# Tuning a nanobody against a PH domain-containing protein

The target is a Pleckstrin Homology (PH) domain-containing protein from Actinomycetes.

Target sequence: MPSIELDRERSVLRVTFSAFERLMMLRRRPLEVPFAAVTTVSAEPGWTSQVLGIRKGLVVSGYLKLATFRHPDGTRRLVTMRRGRPLLRIRLSQQTYDELLLSTPEAPALATALDRARGVSS

Starting nanobody, numbered sequentially rather than by an antibody scheme: EVQLVESGGGLVQPGGSLTLSCAASGSDFRLYAMAWYRQAPGKKRELVAGINFYGRTLYMDSVKGRFTISRDNAKNSVYLQMNSLRAEDTAVYYCAAASVRYGDFDYWGQGTLVTVSS

In silico complex, binder last:
């Protein structure tokens, strides 16, 4: 699963991928997103069956998604999702991806912390 | 559950070429992503190249264009072709394998030494 950190000094969300996640998604660098770009954030209890579109990466049906997706409507998503883990959903404005779907046991706490950080200066 | 044995290391001159091999046994090789890592003296182990289940590849910037990773599922093997070798490529090279279950590289070979020296 990815490492998700709130860098309050730089006001960015940082997502760092494992070597396996990088290889499956063909991604080498951490993803950094300004707090100001976050339009909504929520935690979900687990797996979503949402239609995501054309994938680039690994999908194991009903079990694991480590991929980027392009929906026919133009929506781009970065997805690191595992069955049985809480899901962090982050909507973004003016970024490479329009939405992040990230499985993490800390999804509820991160959703609260990120929502607070995006709305309040530290 | 999967065992990995590297071979092909040795001494080579700058500008030379070398092919590393990694033989896998114990499990269905096709279900593993494979990678080469290296560790130079006094440095941390680093990802050099990876090849996923679908045959797609990823390289570190300093080796891109000089190194090629490939796999042969019929021979349960992964290879690293190293061309235009430089002194800074001197390291112990490790074969690594990852399954979907763990989501990381959990299986490692013993390593093979590559020395690039005049």
């Amino acid at each position: 699963m990815p490492s998700i950190e709130l860098d309050r000094e730089r006001s960015v969300l940082r997502v760092t991928f494992s070597a396996f996640e990088r290889l499956m998604m063909l991604r080498r660098r951490p993803l950094e997103v300004p707090f100001a770009a976050v339009t909504t954030v929520s935690a979900e209890p687990g797996w979503t069956s949402q239609v995501l579109g054309i994938r680039k990466g690994l999908v194991v049906s009903g079990y694991l998604k480590l991929a980027t997706f392009r929906h026919p409507d133009g929506t781009r998503r970065l997805v690191t999702m595992r069955r049985g883990r809480p899901l962090l959903r982050i909507r973004l404005s003016q970024q490479t991806y329009d939405e992040l779907l990230l499985s993490t046991p800390e999804a509820p706490a991160l959703a609260t912390a990120l929502d607070r950080a995006r709305g309040v200066s530290s | 559950e999967v065992q990995l044995v590297e071979s092909g290391g040795g001494l080579v001159q700058p500008g030379g070429s070398l092919t590393l091999s990694c033989a896998a046994s114990g499990s269905d090789f096709r279900l593993y992503a494979m990678a080469w890592y290296r560790q130079a003296p006094g440095k941390k182990r680093e990802l050099v190249a990876g090849i996923n289940f679908y045959g797609r590849t990823l390289y570190m910037d300093s080796v891109k264009g000089r190194f090629t990773i490939s796999r042969d599922n019929a021979k349960n093997s992964v290879y690293l072709q190293m061309n235009s070798l430089r002194a800074e490529d001197t390291a112990v090279y490790y074969c690594a394998a990852a399954s979907v279950r763990y989501g990381d590289f959990d299986y490692w070979g013993q390593g093979t030494l590559v020395t690039v020296s005049s």

All structures and binding outcomes here are computed predictions, not laboratory measurements.

## CDR2 and the target helix

The first mutant is Arg56→Gly in the binder's CDR2 loop, where the arginine rests against target Leu26. It ranks better than the starting design and becomes the baseline. Gly56 only grazes target Leu23 and Leu26, but binder Asn52 gains a hydrogen bond to the backbone of target Leu23. Glycine's flexibility may let the loop settle more comfortably against the helix.

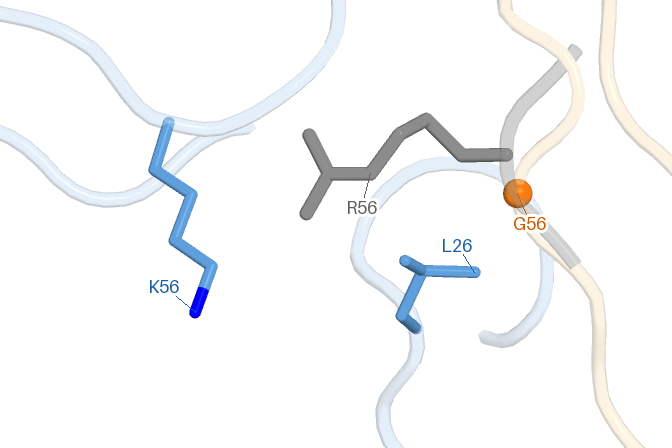
Arg56→Gly near target Leu26 and Lys56, with the old side chain in gray, the new one in orange and target residues in blue. Only one of the repeated predictions is pictured each time, with dashes for its possible hydrogen bonds; the text goes by what most predictions agree on, which may be fewer bonds.

Next comes Asn52→Phe. Besides making that hydrogen bond, the asparagine nestles against target Leu23 and Met24. The replacement is predicted to be severely damaging, and the binder can no longer be placed with confidence. The ring cannot keep the bond and is probably too large for the space.

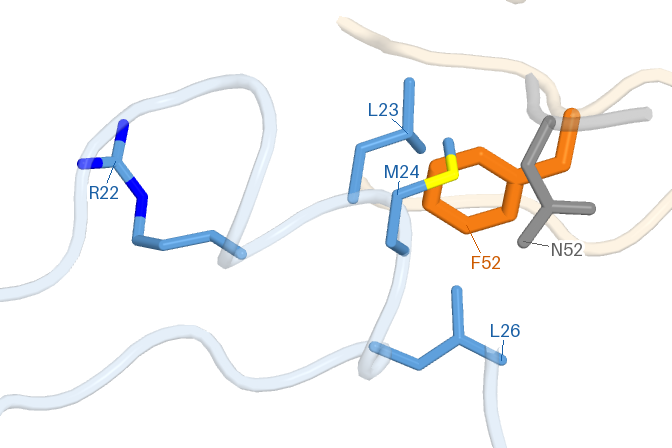
Asn52→Phe laid onto the baseline's pose, with target Arg22, Leu23, Met24 and Leu26.

Asn52→His changes the same helix contact, together with Leu58→Tyr at a binder leucine that touches target Arg22, Leu23, Leu26 and Arg28. This mutant ranks far worse and yields no reliable binding geometry. Histidine's ring may crowd the helix despite being polar, though the tyrosine could also contribute.

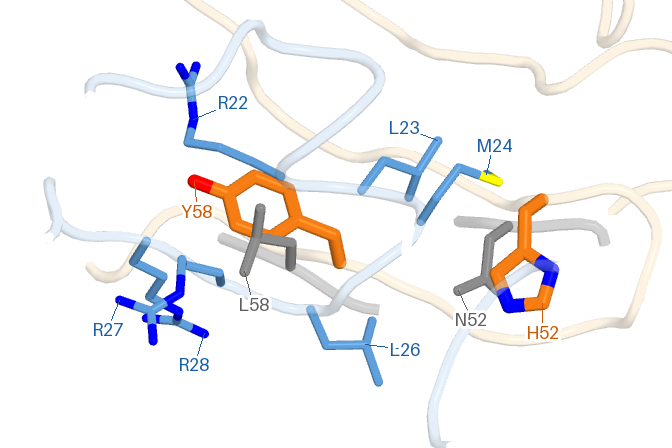
Asn52→His and Leu58→Tyr with target Arg22, Leu23, Met24, Leu26, Arg27 and Arg28.

## The target's strands and helix

In CDR3, Val100→Leu is paired with Arg101→Glu. The valine contacts Val60 on a target strand, while the arginine brushes target Tyr63. The pair is predicted to be neutral, so the baseline stays. Leu100 reaches target Leu58 as well as Val60, and Glu101 forms a backbone hydrogen bond with target Tyr63, but these extra contacts bring no evident gain.

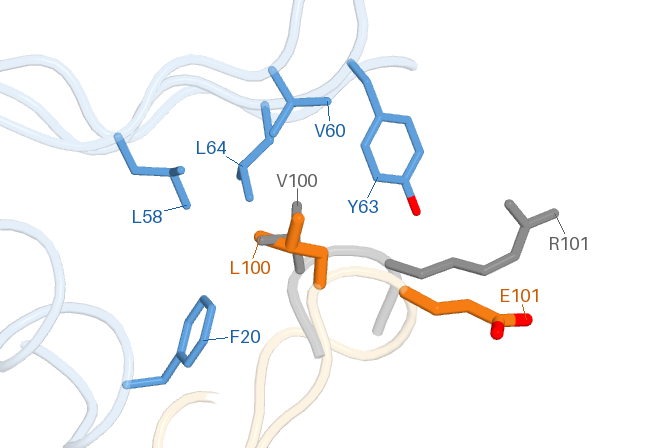
Val100→Leu and Arg101→Glu with target Phe20, Leu58, Val60, Tyr63 and Leu64.

Back in CDR2, Asn52→Val puts a similarly sized side chain in place of the amide beside target Leu23 and Met24. By the model, this mutant is much less likely to bind, and its placement is uncertain. Bulk alone therefore seems an incomplete explanation: the site may need asparagine's combination of shape and polarity.

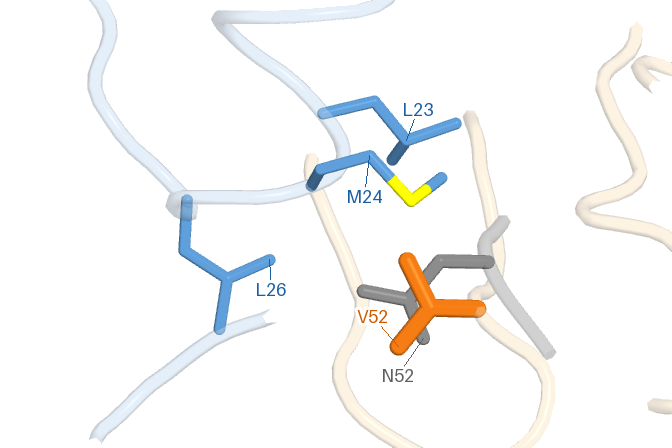
Asn52→Val with target Leu23, Met24 and Leu26.

Arg101→Tyr introduces an aromatic ring where the arginine skims target Tyr63. The ranking is essentially unchanged, and arginine stays. The tyrosine makes equally faint contact, which suggests that the two rings do not stack.

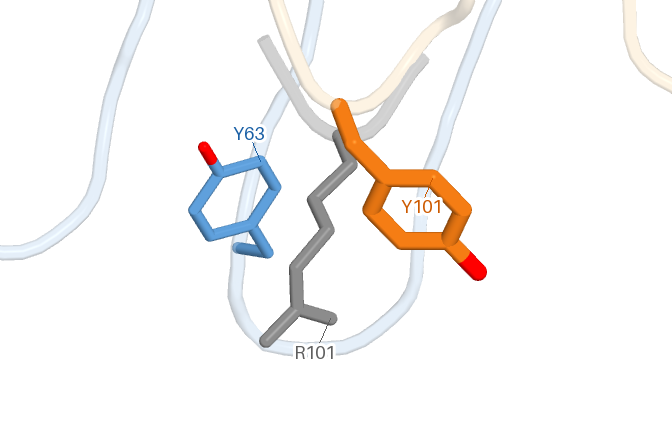
Arg101→Tyr beside target Tyr63.

Gly56→Pro exchanges the most flexible residue, here in light contact with target Leu23 and Leu26, for the most constrained. It is predicted to be deleterious. Proline leans on target Leu26, as arginine did, while binder Phe53 loses its contact with target Leu58. Backbone freedom at position 56 appears to be worth more than touching Leu26.

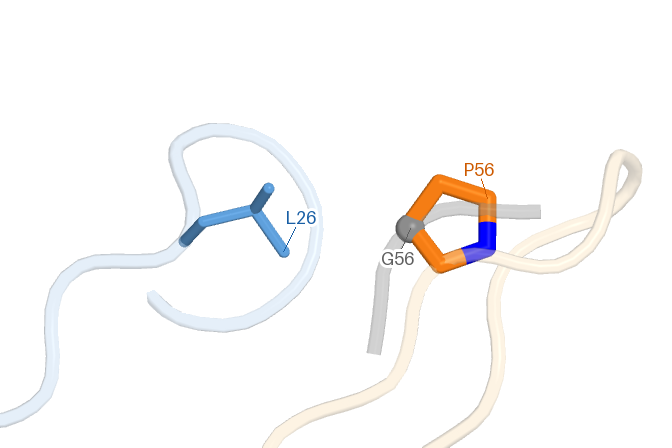
Gly56→Pro beside target Leu26.

Ile51→Met alters a CDR2 residue that hardly reaches target Leu23. The replacement is predicted to be tolerated, but is not carried forward. Methionine is just as peripheral, although binder Leu47 picks up a contact with target Ala19. Either hydrophobic side chain seems to serve.

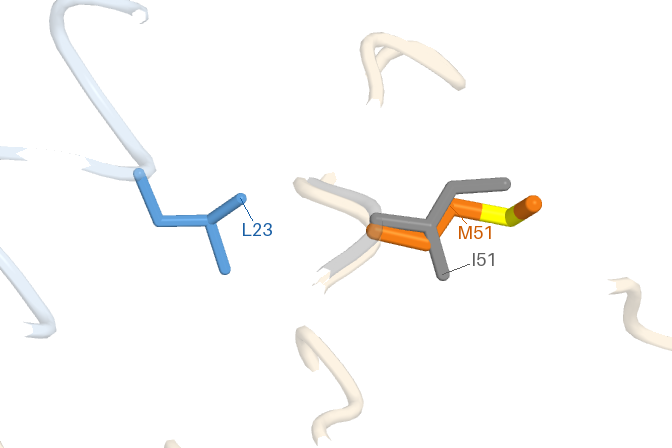
Ile51→Met beside target Leu23.

## CDR3, CDR1 and the interface rim

Asp104→Leu removes a negative charge from CDR3, at the fringe of target Phe20. This mutant ranks about level with the baseline and is set aside. Leucine also only brushes the ring, probably burying too little surface to profit from being hydrophobic.

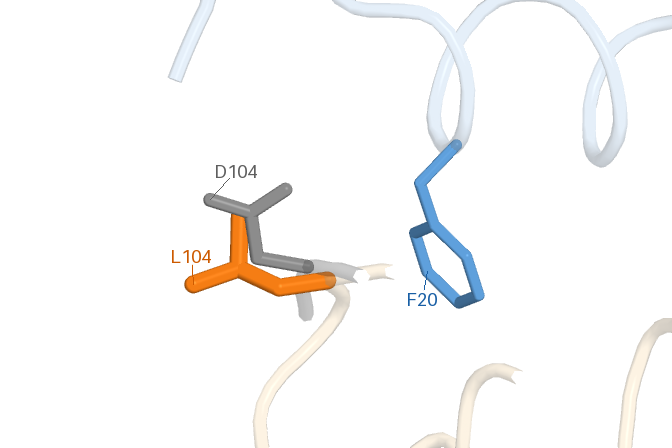
Asp104→Leu beside target Phe20.

Tyr102→Pro replaces a CDR3 residue with no consistent partner on the target. It is predicted to be beneficial and joins Gly56 in the baseline. Pro102 makes a backbone hydrogen bond with target Arg82, and binder Arg101 now lies against target Tyr63. Proline has no backbone NH to donate, so it presumably accepts the bond through its carbonyl while its ring holds the loop in a suitable shape.

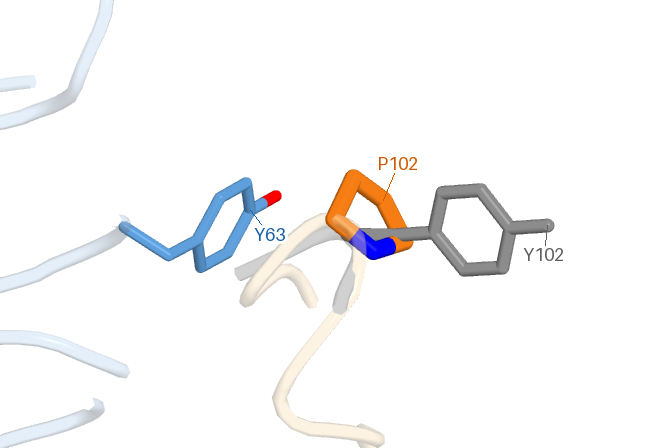
Tyr102→Pro near target Tyr63.

On this baseline, Asp104→Trp brings a large ring to the aspartate's glancing contact with target Phe20. By the model, binding is about as likely as before, and aspartate stays. Tryptophan merely skims target Phe20 and Arg82, apparently finding no pocket to fill.

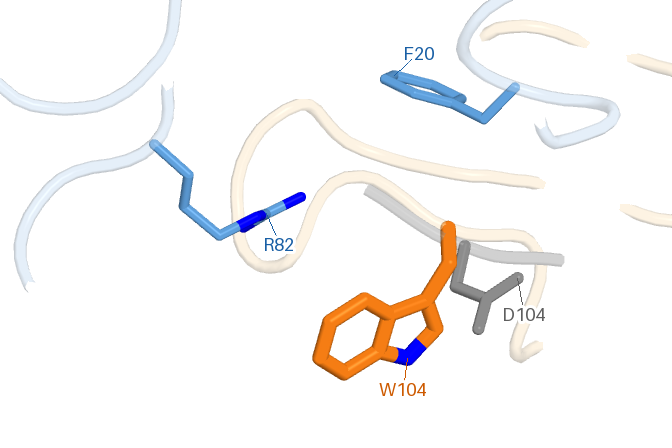
Asp104→Trp with target Phe20 and Arg82.

The next mutant combines Met34→Ile in CDR1 with Asp104→Arg. The methionine has marginal contact with target Leu23, as the aspartate does with target Phe20. Together the replacements are predicted to be advantageous, and both enter the baseline. The new residues touch the same partners just as lightly, so the contacts do not explain the gain, and neither replacement can be credited alone.

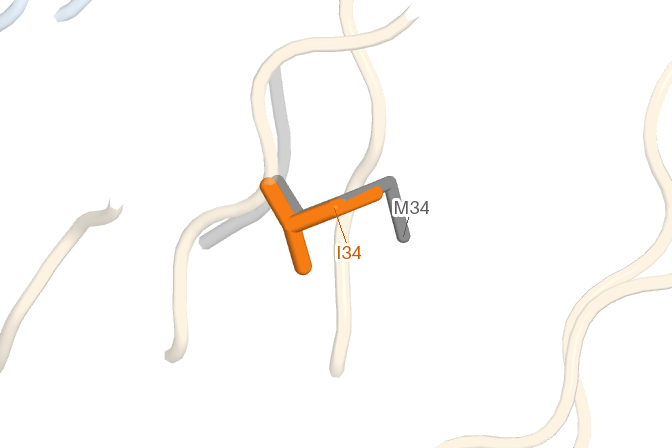
Met34→Ile, with no target residue close enough to be drawn.

Arg101→Pro places another proline in CDR3, where the arginine rests on target Tyr63. The change is predicted to be neutral and is not kept. Proline preserves that contact, while binder Met60 gains one with target Arg28 and binder Val100 gains one with target Phe20. Position 101 does not seem to need a positive charge.

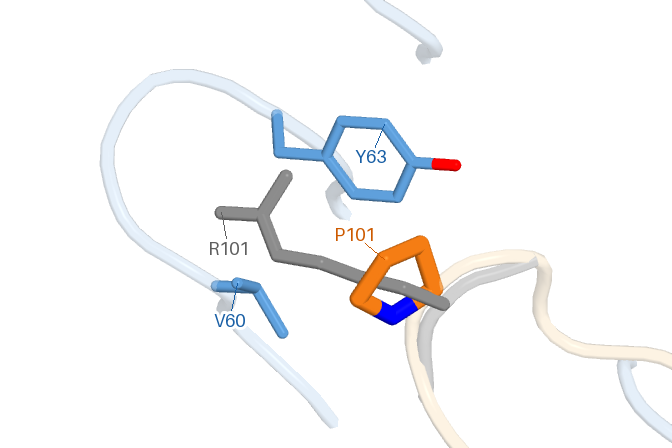
Arg101→Pro with target Val60 and Tyr63.

## CDR2 between a strand and the arginine-rich loop

Tyr54→Asn shrinks a CDR2 side chain that lies against Leu58 on a target strand. The ranking hardly moves, and the baseline is retained. Asn54 has no lasting contact with the target, and binder Asn52 loses its hydrogen bond to target Leu23. That suggests the tyrosine is dispensable, and that the bond alone cannot account for the preference for Asn52.

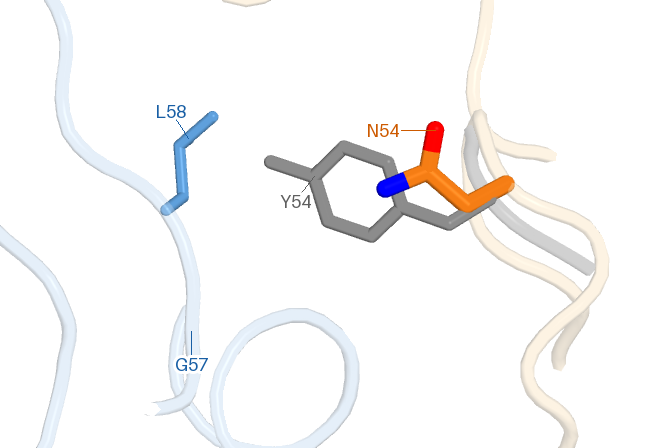
Tyr54→Asn with target Gly57 and Leu58.

Leu58→Trp is tried with Arg101→Met. The binder's Leu58 sits among target Arg22, Leu23, Leu26, Arg27 and Arg28, while its Arg101 meets target Tyr63. This mutant ranks worse. Tryptophan hydrogen-bonds to the backbone of target Arg27 but gives up Leu23, methionine keeps the Tyr63 contact, and binder Leu47 reaches target Ala19. Given how permissive position 101 has been, tryptophan's bulk is the likelier cause, though it is not tested alone.

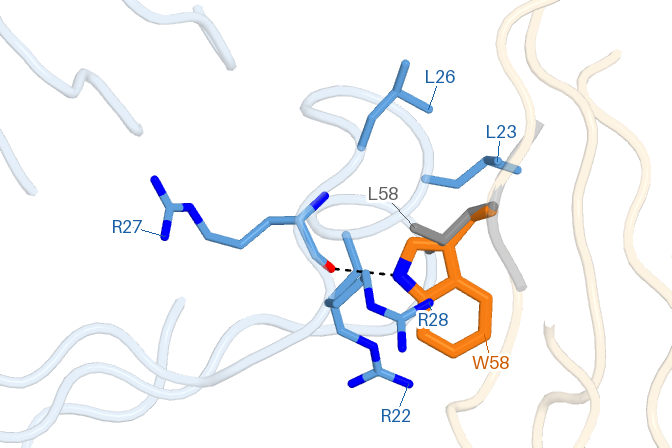
Leu58→Trp with target Arg22, Leu23, Leu26, Arg27 and Arg28.

Tyr54→Trp and Leu58→Phe enlarge two binder residues, the first facing target Leu58 and the second that same cluster from Arg22 to Arg28. The combination is predicted to be tolerated, with no gain over the baseline. Trp54 adds contacts with target Met24 and Gly57, while Phe58 loses target Leu23. Both effects may be small, or they may cancel.

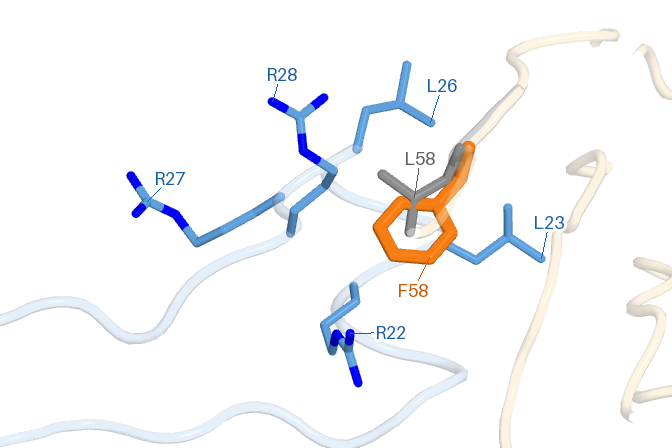
Leu58→Phe with target Arg22, Leu23, Leu26, Arg27 and Arg28.

## The whole interface

The best design carries Met34→Ile, Arg56→Gly, Tyr102→Pro and Asp104→Arg. It ranks far better than the start, and its interface is predicted with confidence.

Final sequence: EVQLVESGGGLVQPGGSLTLSCAASGSDFRLYAIAWYRQAPGKKRELVAGINFYGGTLYMDSVKGRFTISRDNAKNSVYLQMNSLRAEDTAVYYCAAASVRPGRFDYWGQGTLVTVSS

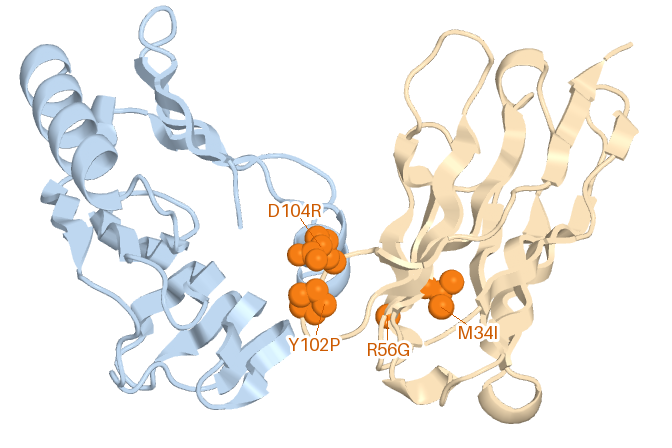
The final complex, with the target in pale blue, the binder in pale orange and side chains that differ from the start as orange spheres.

The predictions favor a binder that covers the target's hydrophobic helix and neighboring strands with nonpolar side chains. Binder Phe53, Ala98 and Phe105 gather around target Phe20, and binder Val100 meets target Val60. At the arginine-rich loop, binder Leu58 supplies packing, and the acidic Asp61 forms salt bridges with target Arg28 and Arg29, although binder Lys64 puts a like charge near Arg28. Of these binder positions, only 58 and 100 are varied, so the other roles rest on the modelled structure.

The clearest preferences appear to concern fit and loop shape: a compact, polar asparagine at binder position 52, a flexible glycine at 56 and a rigid proline at 102. Isoleucine at 34 and arginine at 104 are favored as a pair. Positions 51, 54 and 101 accept other side chains, and added contacts do not reliably improve the ranking. The predictions argue against rings or valine at 52, against proline or arginine at 56 and, less certainly, against tryptophan at 58.